Target, an ArnR1-like winged helix-turn-helix domain-containing protein from Listeria grayi: MLDELKCIMLLSIEAGIQPLASNQSEIAANFPHISFTEGDITKTVSFLKGKNFILEEDQHFRLTAKGNEVVKRIKKARDFM

Starting antibody Fv: VH: QVQLQQSGPELVRPGASVKMSCKASGYNFTRYYMHWVKQRPGQALEWIGMIKPSNGEITLNQKFRGKATLNVDKSSNTAYMQLSSLTSEDSAVYYCARDNYLDFYWGQGTTLTVSS VL: DIQMTQSPASLSASVGETVTITCRASENIDDDLTWYQQKQGKSPQLLVYNADLLEEGVPSRFSGSGSGTQFSLKINSLQPEDFGGYFCQHNYDRPLTFGGGTKLEVK

Predicted starting complex, target first:
């Protein structure tokens, strides 16, 4: 049960964009039809960490092995229409 | 909120064809694959296939080639499945389901009864 | 095709008991295993995705485990609303396949 923002955040991290409030504009530029707030980023990061899709080292987020598998499934399912 | 509203129950004779519908609302219809699944009592659910609503591309389970035909109408946000040359083995509940990445979002099902 | 072998096909238990349902995949599916509950006459309802991730709103007495080819759904301290059908599904490769289902009945 991933909503669109959770999928976007995982894809952004895979693409090298850190899921930080300061990067909201860069994240939004890659997904221009999706509205979200800086608070939405924080909540989404907390969810993704809690599910072990991402981990934080030295204030830097990266995908876990489980997160990488989820990204593969997202890409297969969405086919980025 | 996401909804998949399937057409009503069908009672048909062997040899006929039937077309059932799945009307989507509450999301961007073209961004998600639509799947079709067959459920008979006492048997495992069977994946029929999927359709990419943006361009109509179909991936069909080889078991259902010649039996099932999938289509979409983007203007009405509706997916369709037609079943041909019906036999008693086609009596089942048929679901449409949106591919929700890690799981499915399921419609309510359409019951098909093929009776001689 | 990847075959999903689910067991048991039926199971009788009492409220308060703990039960385990299993699914075996004929080849590796990593953690691409989903568990659904299905009440008679109703559409499937998501319980667990990605093998061990509990869907929001699902009681914590449900848990999933496993990876590769061996997976389990455990229900602790059964409640009256837990009786019904359960099945697993993979979406690792095409065609998608489902476990044969488990009917969980009150003893």
């Amino acid at each position: 049960m991933l909503d669109e923002l959770k999928c976007i955040m995982l894809l952004s991290i895979e693409a090298g964009i850190q899921p930080l409030a300061s990067n909201q504009s860069e994240i939004a530029a890659n997904f221009p039809h999706i509205s979200f707030t800086e608070g939405d980023i924080t909540k989404t990061v907390s969810f993704l960490k809690g599910k072990n899709f991402i981990l934080e080292e030295d204030q830097h987020f990266r995908l876990t092995a489980k997160g990488n598998e989820v990204v593969k499934r997202i890409k297969k399912a969405r086919d980025f229409m | 909120q996401v909804q998949l509203q399937q057409s009503g129950p069908e009672l048909v004779r062997p040899g006929a064809s039937v077309k059932m519908s799945c009307k989507a609302s509450g999301y961007n219809f073209t961004r998600y694959y639509m799947h079709w699944v067959k459920q008979r009592p006492g048997q495992a659910l069977e994946w029929i296939g999927m359709i990419k609503p943006s361009n109509g591309e179909i991936t069909l389970n080889q078991k259902f080639r010649g039996k099932a035909t999938l289509n979409v109408d983007k203007s009405s946000n509706t997916a369709y499945m037609q079943l041909s040359s019906l036999t008693s083995e086609d009596s089942a509940v048929y679901y449409c389901a949106r591919d929700n990445y890690l799981d499915f979002y399921w419609g309510q099902g359409t019951t098909l009864t093929v009776s001689s | 095709d990847i075959q999903m072998t689910q067991s048991p096909a039926s199971l009788s238990a009492s409220v308060g008991e703990t039960v385990t349902i299993t699914c075996r995949a004929s080849e590796n599916i990593d953690d691409d295993l989903t568990w659904y509950q299905q009440k008679q006459g109703k559409s499937p309802q998501l319980l667990v995705y990605n093998a061990d991730l509990l869907e929001e709103g699902v009681p914590s007495r449900f848990s999933g485990s496993g990876s590769g080819t061996q997976f389990s759904l455990k229900i602790n301290s059964l409640q009256p609303e837990d009786f019904g059908g359960y099945f697993c599904q993979h979406n690792y490769d095409r065609p998608l396949t489902f476990g044969g289902g488990t009917k969980l009945e009150v003893k």

The site combined the target's N-terminal residues with the helix around R73 and the tail beyond it. In the starting model, heavy Y101 and L102 of CDR-H3 rested on a largely nonpolar patch that included target C7, V70, I74 and A77. Salt bridges surrounded them, joining heavy R31 to target E4, heavy K52 to D79, light D32 to R73 and light D52 to K66.

All structures and binding changes here were computed, not measured. Numbering is sequential along each chain; antibody residues are marked heavy or light, and unmarked ones belong to the target. Each step was compared with the parent, the best design up to that point.

## Step 1: Alanine in CDR-L1

Light D32A was predicted to be helpful and became the parent. The aspartate had formed a salt bridge with target R73, whereas alanine simply lay against that arginine. Heavy L102 lost a backbone hydrogen bond to R73, while light Y49 gained packing on M1 and a hydrogen bond to its backbone. Burying a charge means stripping away water, so the salt bridge may not have repaid its cost.

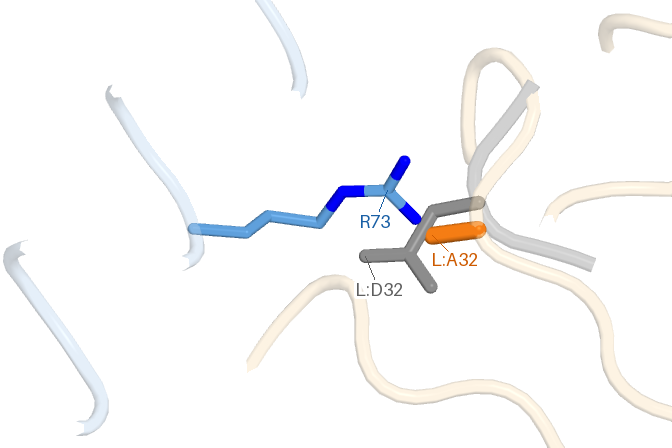
Light D32A beside target R73, with the old side chain gray, the new one orange and the target blue. The close-ups each come from a single predicted structure, whose polar contacts are dashed; the text goes by what most predictions agree on, which may be fewer bonds.

## Step 2: Two heavy-chain tyrosines

Heavy Y33H + Y101R scored about level with the parent, which stayed. In CDR-H1, the histidine gave up tyrosine's contact with target A77 and only grazed F80. Heavy R101 kept A77 but lost the ring's packing on C7, I74 and R78, along with its hydrogen bond to R78. These losses do not explain why the pair appeared harmless.

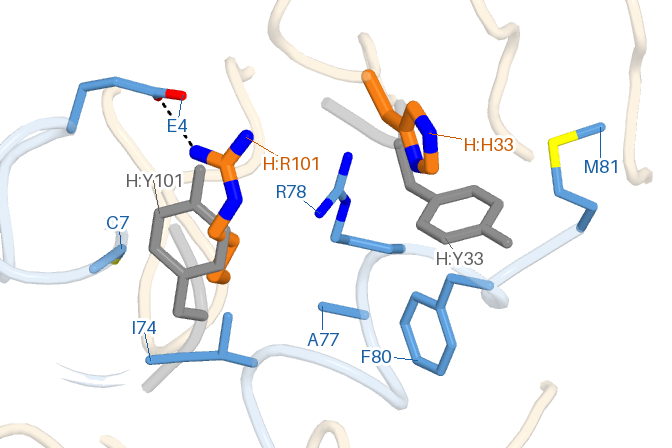
Heavy Y33H + Y101R near target C7, I74, A77, R78 and F80.

## Step 3: A glutamate in each chain

Heavy L102E + light A32E was strongly disfavored by the calculation and was dropped. Heavy L102 had nestled against target L2, V70 and R73, and light A32 against R73. Afterward, the model could not place the antibody reliably. A charge beside nonpolar L2 and V70 is a plausible problem, as is returning an acid to light 32, but their effects cannot be separated.

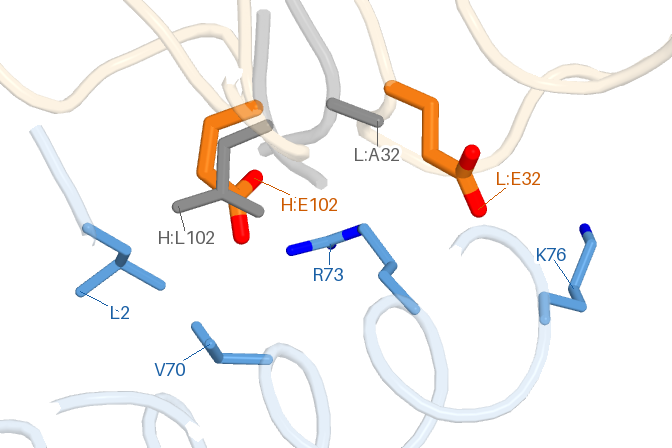
Heavy L102E + light A32E with target L2, V70, R73 and K76.

## Step 4: Neighboring aspartates in CDR-L1

With light D30E + D31S, the modelled interaction got stronger, and both mutations were kept. Each aspartate had been close to the similarly negative target E69. Light E30 still touched E69 and retained that mismatch, but neutral light S31 only brushed E69 and R73. Reduced repulsion may have outweighed the loss of heavy L102's packing on R73.

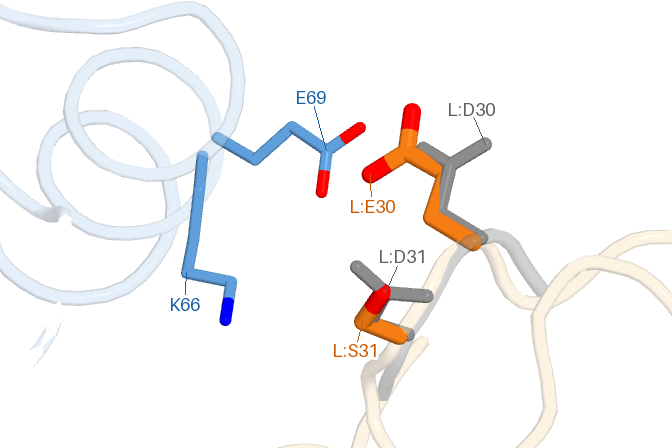
Light D30E + D31S beside target K66 and E69.

## Step 5: CDR-H1 and CDR-L3 together

Heavy Y33P + light N91D + light R94Y scored above the parent and replaced it. Heavy P33 packed against target R78, where the tyrosine had met A77. Light D91 turned a marginal contact with R73 into a salt bridge. Light Y94 lightly touched K76 and A77, replacing an arginine with no consistent partner. Heavy Y101 also gained contacts with L2, D3 and E4.

Both light mutations made CDR-L3 more negative, which should suit a helix bearing R73 and K76, though the credit belongs to the trio.

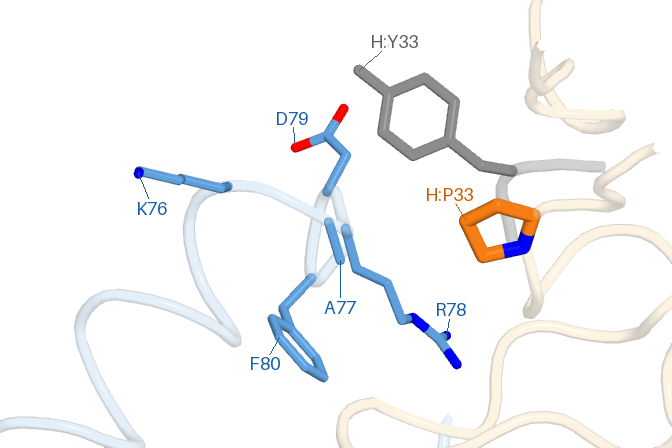
Heavy Y33P with target K76, A77, R78, D79 and F80.

## Step 6: Asparagine at heavy 101

Heavy Y101N made the antibody more likely to bind, by the model, and was carried forward. Tyrosine had spread across target L2, D3, E4, C7, I74, R78 and F80. Asparagine kept the C7 contact and the hydrogen bond to R78, and added a hydrogen bond to the backbone of L2. Nearby, heavy Y32 gained a hydrogen bond to E4, and heavy R31 reached target H33.

A compact amide that bonds to both sides of the site apparently fitted better than a ring that touched more of it.

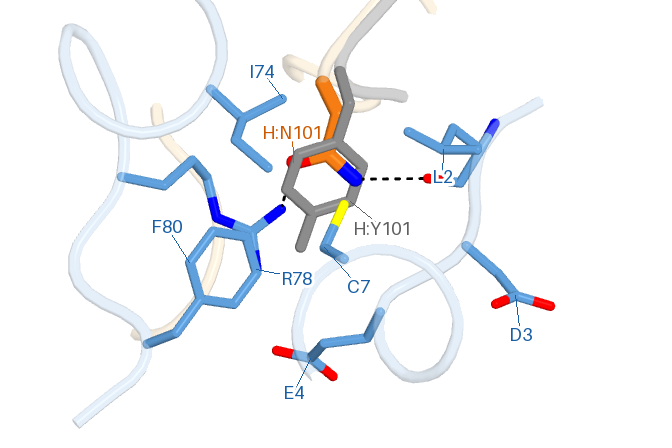
Heavy Y101N among target L2, D3, E4, C7, I74, R78 and F80.

## Step 7: CDR-H2 and CDR-H3 together

Heavy K52V + R98I + N101Y scored far below the parent and was discarded. Heavy K52 had leaned on target A77, heavy R98 had skimmed M1, and heavy N101 had linked L2 to R78. The variant had no dependable bound arrangement from which to read new contacts. Reversing step 6 probably contributed, but removing two positive side chains may also have mattered.

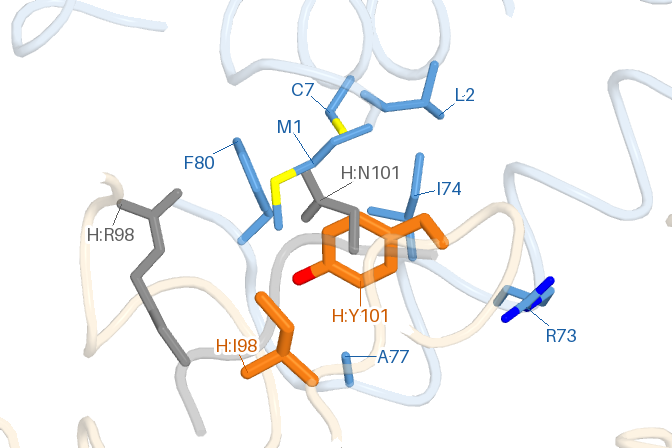
Heavy R98I + N101Y near target M1, L2, C7, I74 and A77.

## Step 8: A tryptophan in each chain

The modelled interaction became much weaker with heavy N101W + light E55W, so neither was retained. Heavy W101 covered target E4, C7, I8, F80 and M81 but made neither of asparagine's hydrogen bonds. In CDR-L2, light W55 lost glutamate's packing and hydrogen bond with M1 and hardly reached D3. The antibody shifted, and heavy R31 lost its salt bridge to E4. One or both bulky rings may have been incompatible with the original orientation.

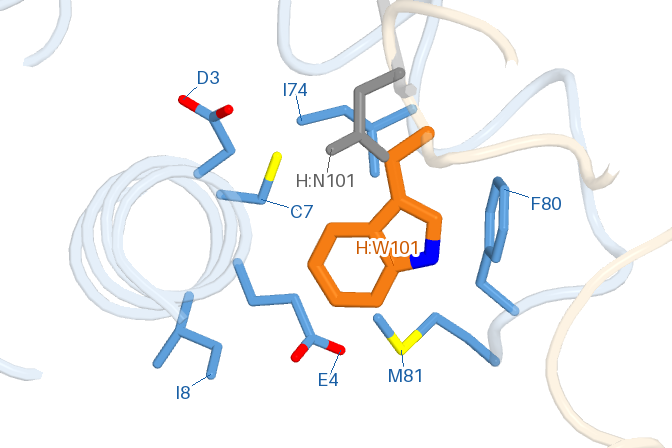
Heavy N101W with target E4, C7, I8, F80 and M81.

## Step 9: Glycine at heavy 100

Heavy N100G was predicted to be harmful, leaving the parent in place. The asparagine had packed against target M1, while glycine, lacking a side chain, made only faint contact with M1 and L2. New contacts appeared elsewhere, including heavy D103 on M1, but heavy R31 lost its backbone hydrogen bond to R78. Lost packing or a looser CDR-H3 could account for the decline.

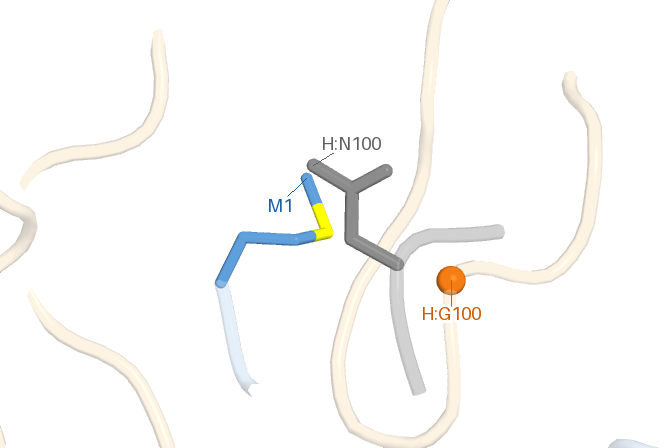
Heavy N100G beside target M1.

## Step 10: Phenylalanine at heavy 99

The calculation heavily disfavored heavy D99F, and it was set aside. The aspartate had scarcely touched target A77, and phenylalanine found no lasting partner. Yet the antibody moved, separating heavy Y32 from R78 and heavy P33 from A77, and breaking heavy R31's backbone hydrogen bond to R78. Heavy D99 may therefore support the shape of the binding loops despite its minimal target contact.

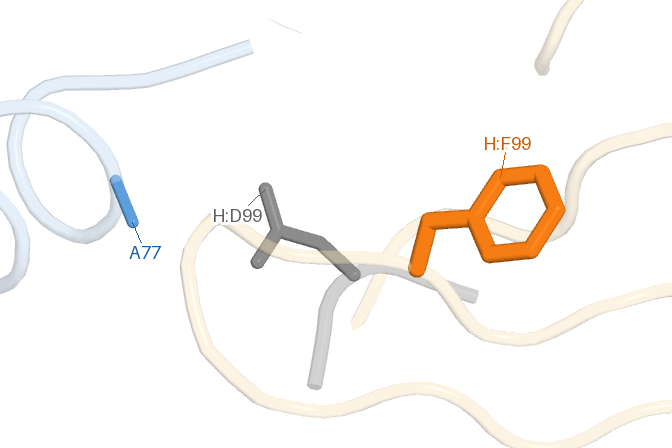
Heavy D99F near target A77.

## Step 11: Heavy 33 and light 91

Heavy P33I + light D91Y left the antibody far less likely to bind, by the model, and was not kept. Isoleucine touched target A77, whereas proline in this parent had met both A77 and R78. Light Y91 lay against R73 but could not form a salt bridge. Heavy D99 took up a salt bridge with R73, while heavy N101 lost its hold on L2 and C7. The disturbance thus seems to have spread into CDR-H3, though either mutation could have started it.

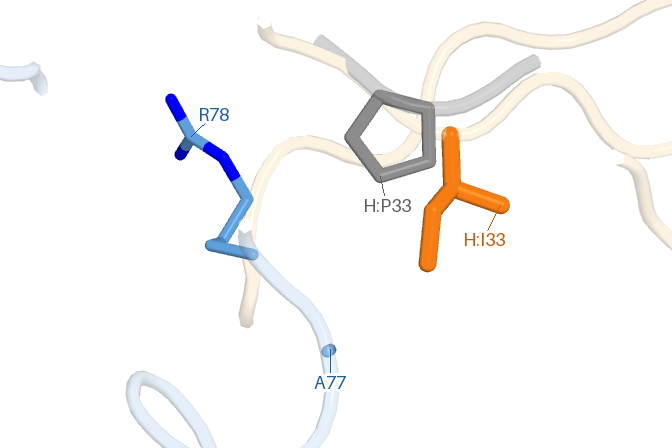
Heavy P33I beside target A77 and R78.

## Step 12: Tyrosine at heavy 100

Heavy N100Y scored below the parent and was dropped. The ring preserved the contact with target M1 and added D3, while heavy L102 traded L2 for I74. Since glycine and tyrosine both fared worse, touching M1 is probably only part of the story. Asparagine may also help position the rest of the loop.

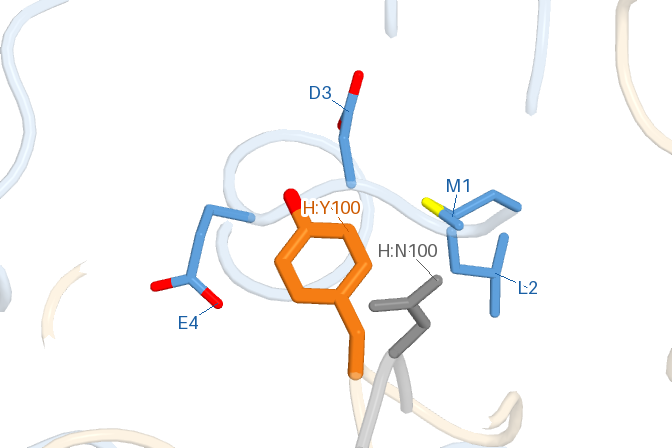
Heavy N100Y with target M1, L2, D3 and E4.

## Step 13: Aspartate at light 30

Light E30D was predicted to be harmless but offered no clear gain, so the glutamate stayed. Either acid touched target E69 with the same charge mismatch. This reversal suggests that light D31S was the useful half of step 4, although other residues had changed since then.

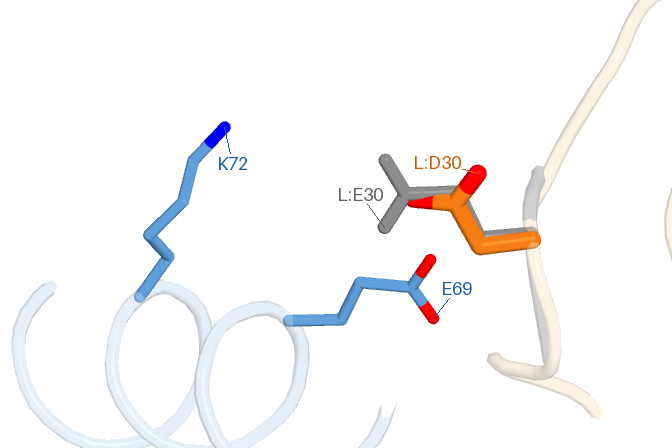
Light E30D near target E69 and K72.

## Step 14: Heavy 31 and heavy 102

Heavy R31Q + L102F greatly weakened the modelled interaction and was rejected. The arginine had formed a salt bridge with target E4, packed on target H33 and made hydrogen bonds to R78 and F80. Glutamine managed only glancing contacts. Phenylalanine kept leucine's L2 and V70 contacts and added R73 and I74, but heavy P33 lost its packing and heavy N101 its bond to L2. Losing the arginine is a likely cost, though the larger ring may also have displaced its neighbors.

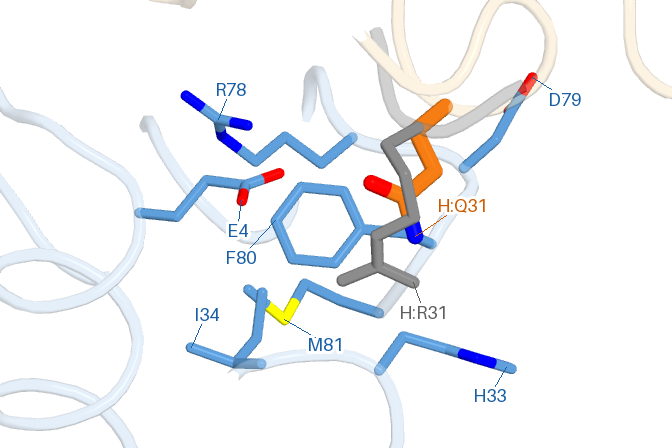
Heavy R31Q among target E4, H33, R78, D79 and F80.

## Step 15: Heavy 101 and light 94

Heavy N101P + light Y94F was disfavored by the calculation, and the parent stood. Proline packed against target C7, I74 and R78 without asparagine's hydrogen bonds. Light F94, lacking tyrosine's hydroxyl, retained only a trace of its contact with K76. The result fits a preference for hydrogen bonding at heavy 101, without isolating it.

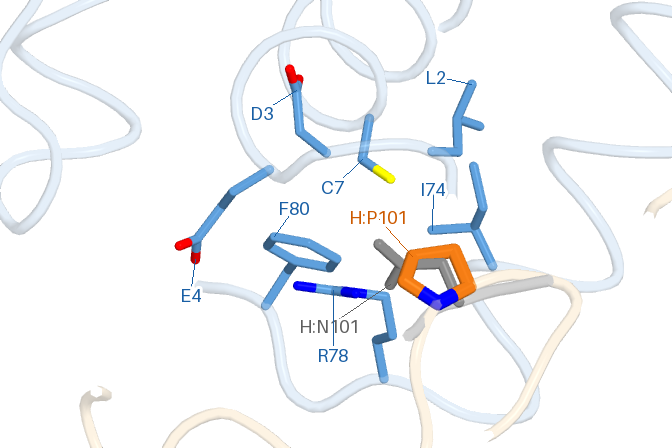
Heavy N101P with target L2, C7, I74 and R78.

## The resulting design

The best design came from step 6: VH: QVQLQQSGPELVRPGASVKMSCKASGYNFTRYPMHWVKQRPGQALEWIGMIKPSNGEITLNQKFRGKATLNVDKSSNTAYMQLSSLTSEDSAVYYCARDNNLDFYWGQGTTLTVSS VL: DIQMTQSPASLSASVGETVTITCRASENIESALTWYQQKQGKSPQLLVYNADLLEEGVPSRFSGSGSGTQFSLKINSLQPEDFGGYFCQHDYDYPLTFGGGTKLEVK

It carried heavy Y33P + Y101N and light D30E + D31S + D32A + N91D + R94Y. It scored far above the starting antibody in the predictions, with moderate confidence in the modelled interface.

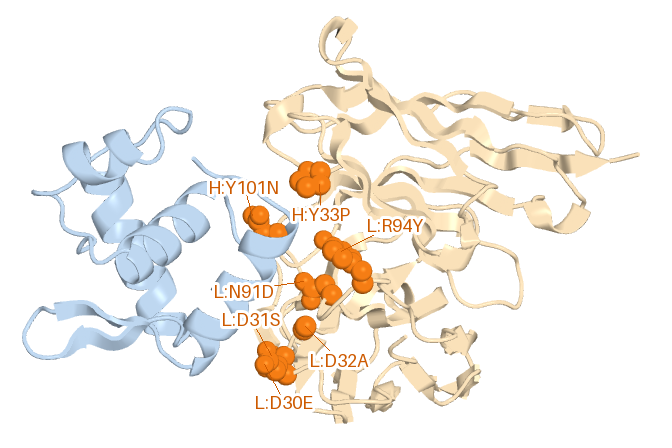
The final complex, with the target pale blue, the antibody pale orange and the side chains that differ from the start as orange spheres.

## What this target wants

At the center, the predictions favor a compact polar residue at heavy 101, where asparagine linked the target's L2 backbone to R78. They also favor keeping heavy D99 and N100, since each single mutation there was predicted to be harmful. Nonpolar heavy L102 against L2 and V70, positive heavy R31 against E4, and compact heavy P33 against A77 and R78 completed the preferred heavy-chain surface, though the evidence for these came from combined mutations.

On the light chain, the predictions favor selective placement of negative charge. Light D91, D93 and D52 paired with target R73, K76 and K66, respectively, while light E55 and Y49 held M1. But a small alanine was preferred to a salt-bridging aspartate at light 32, and a neutral residue probably suits light 31, near E69.

The calculations argue against bulky rings at heavy 99 through 101 and, less directly, against an acid at heavy 102 or the loss of heavy R31. Extra packing was generally a poor trade in these models when it came with the loss of the hydrogen bonds made by heavy R31 and N101.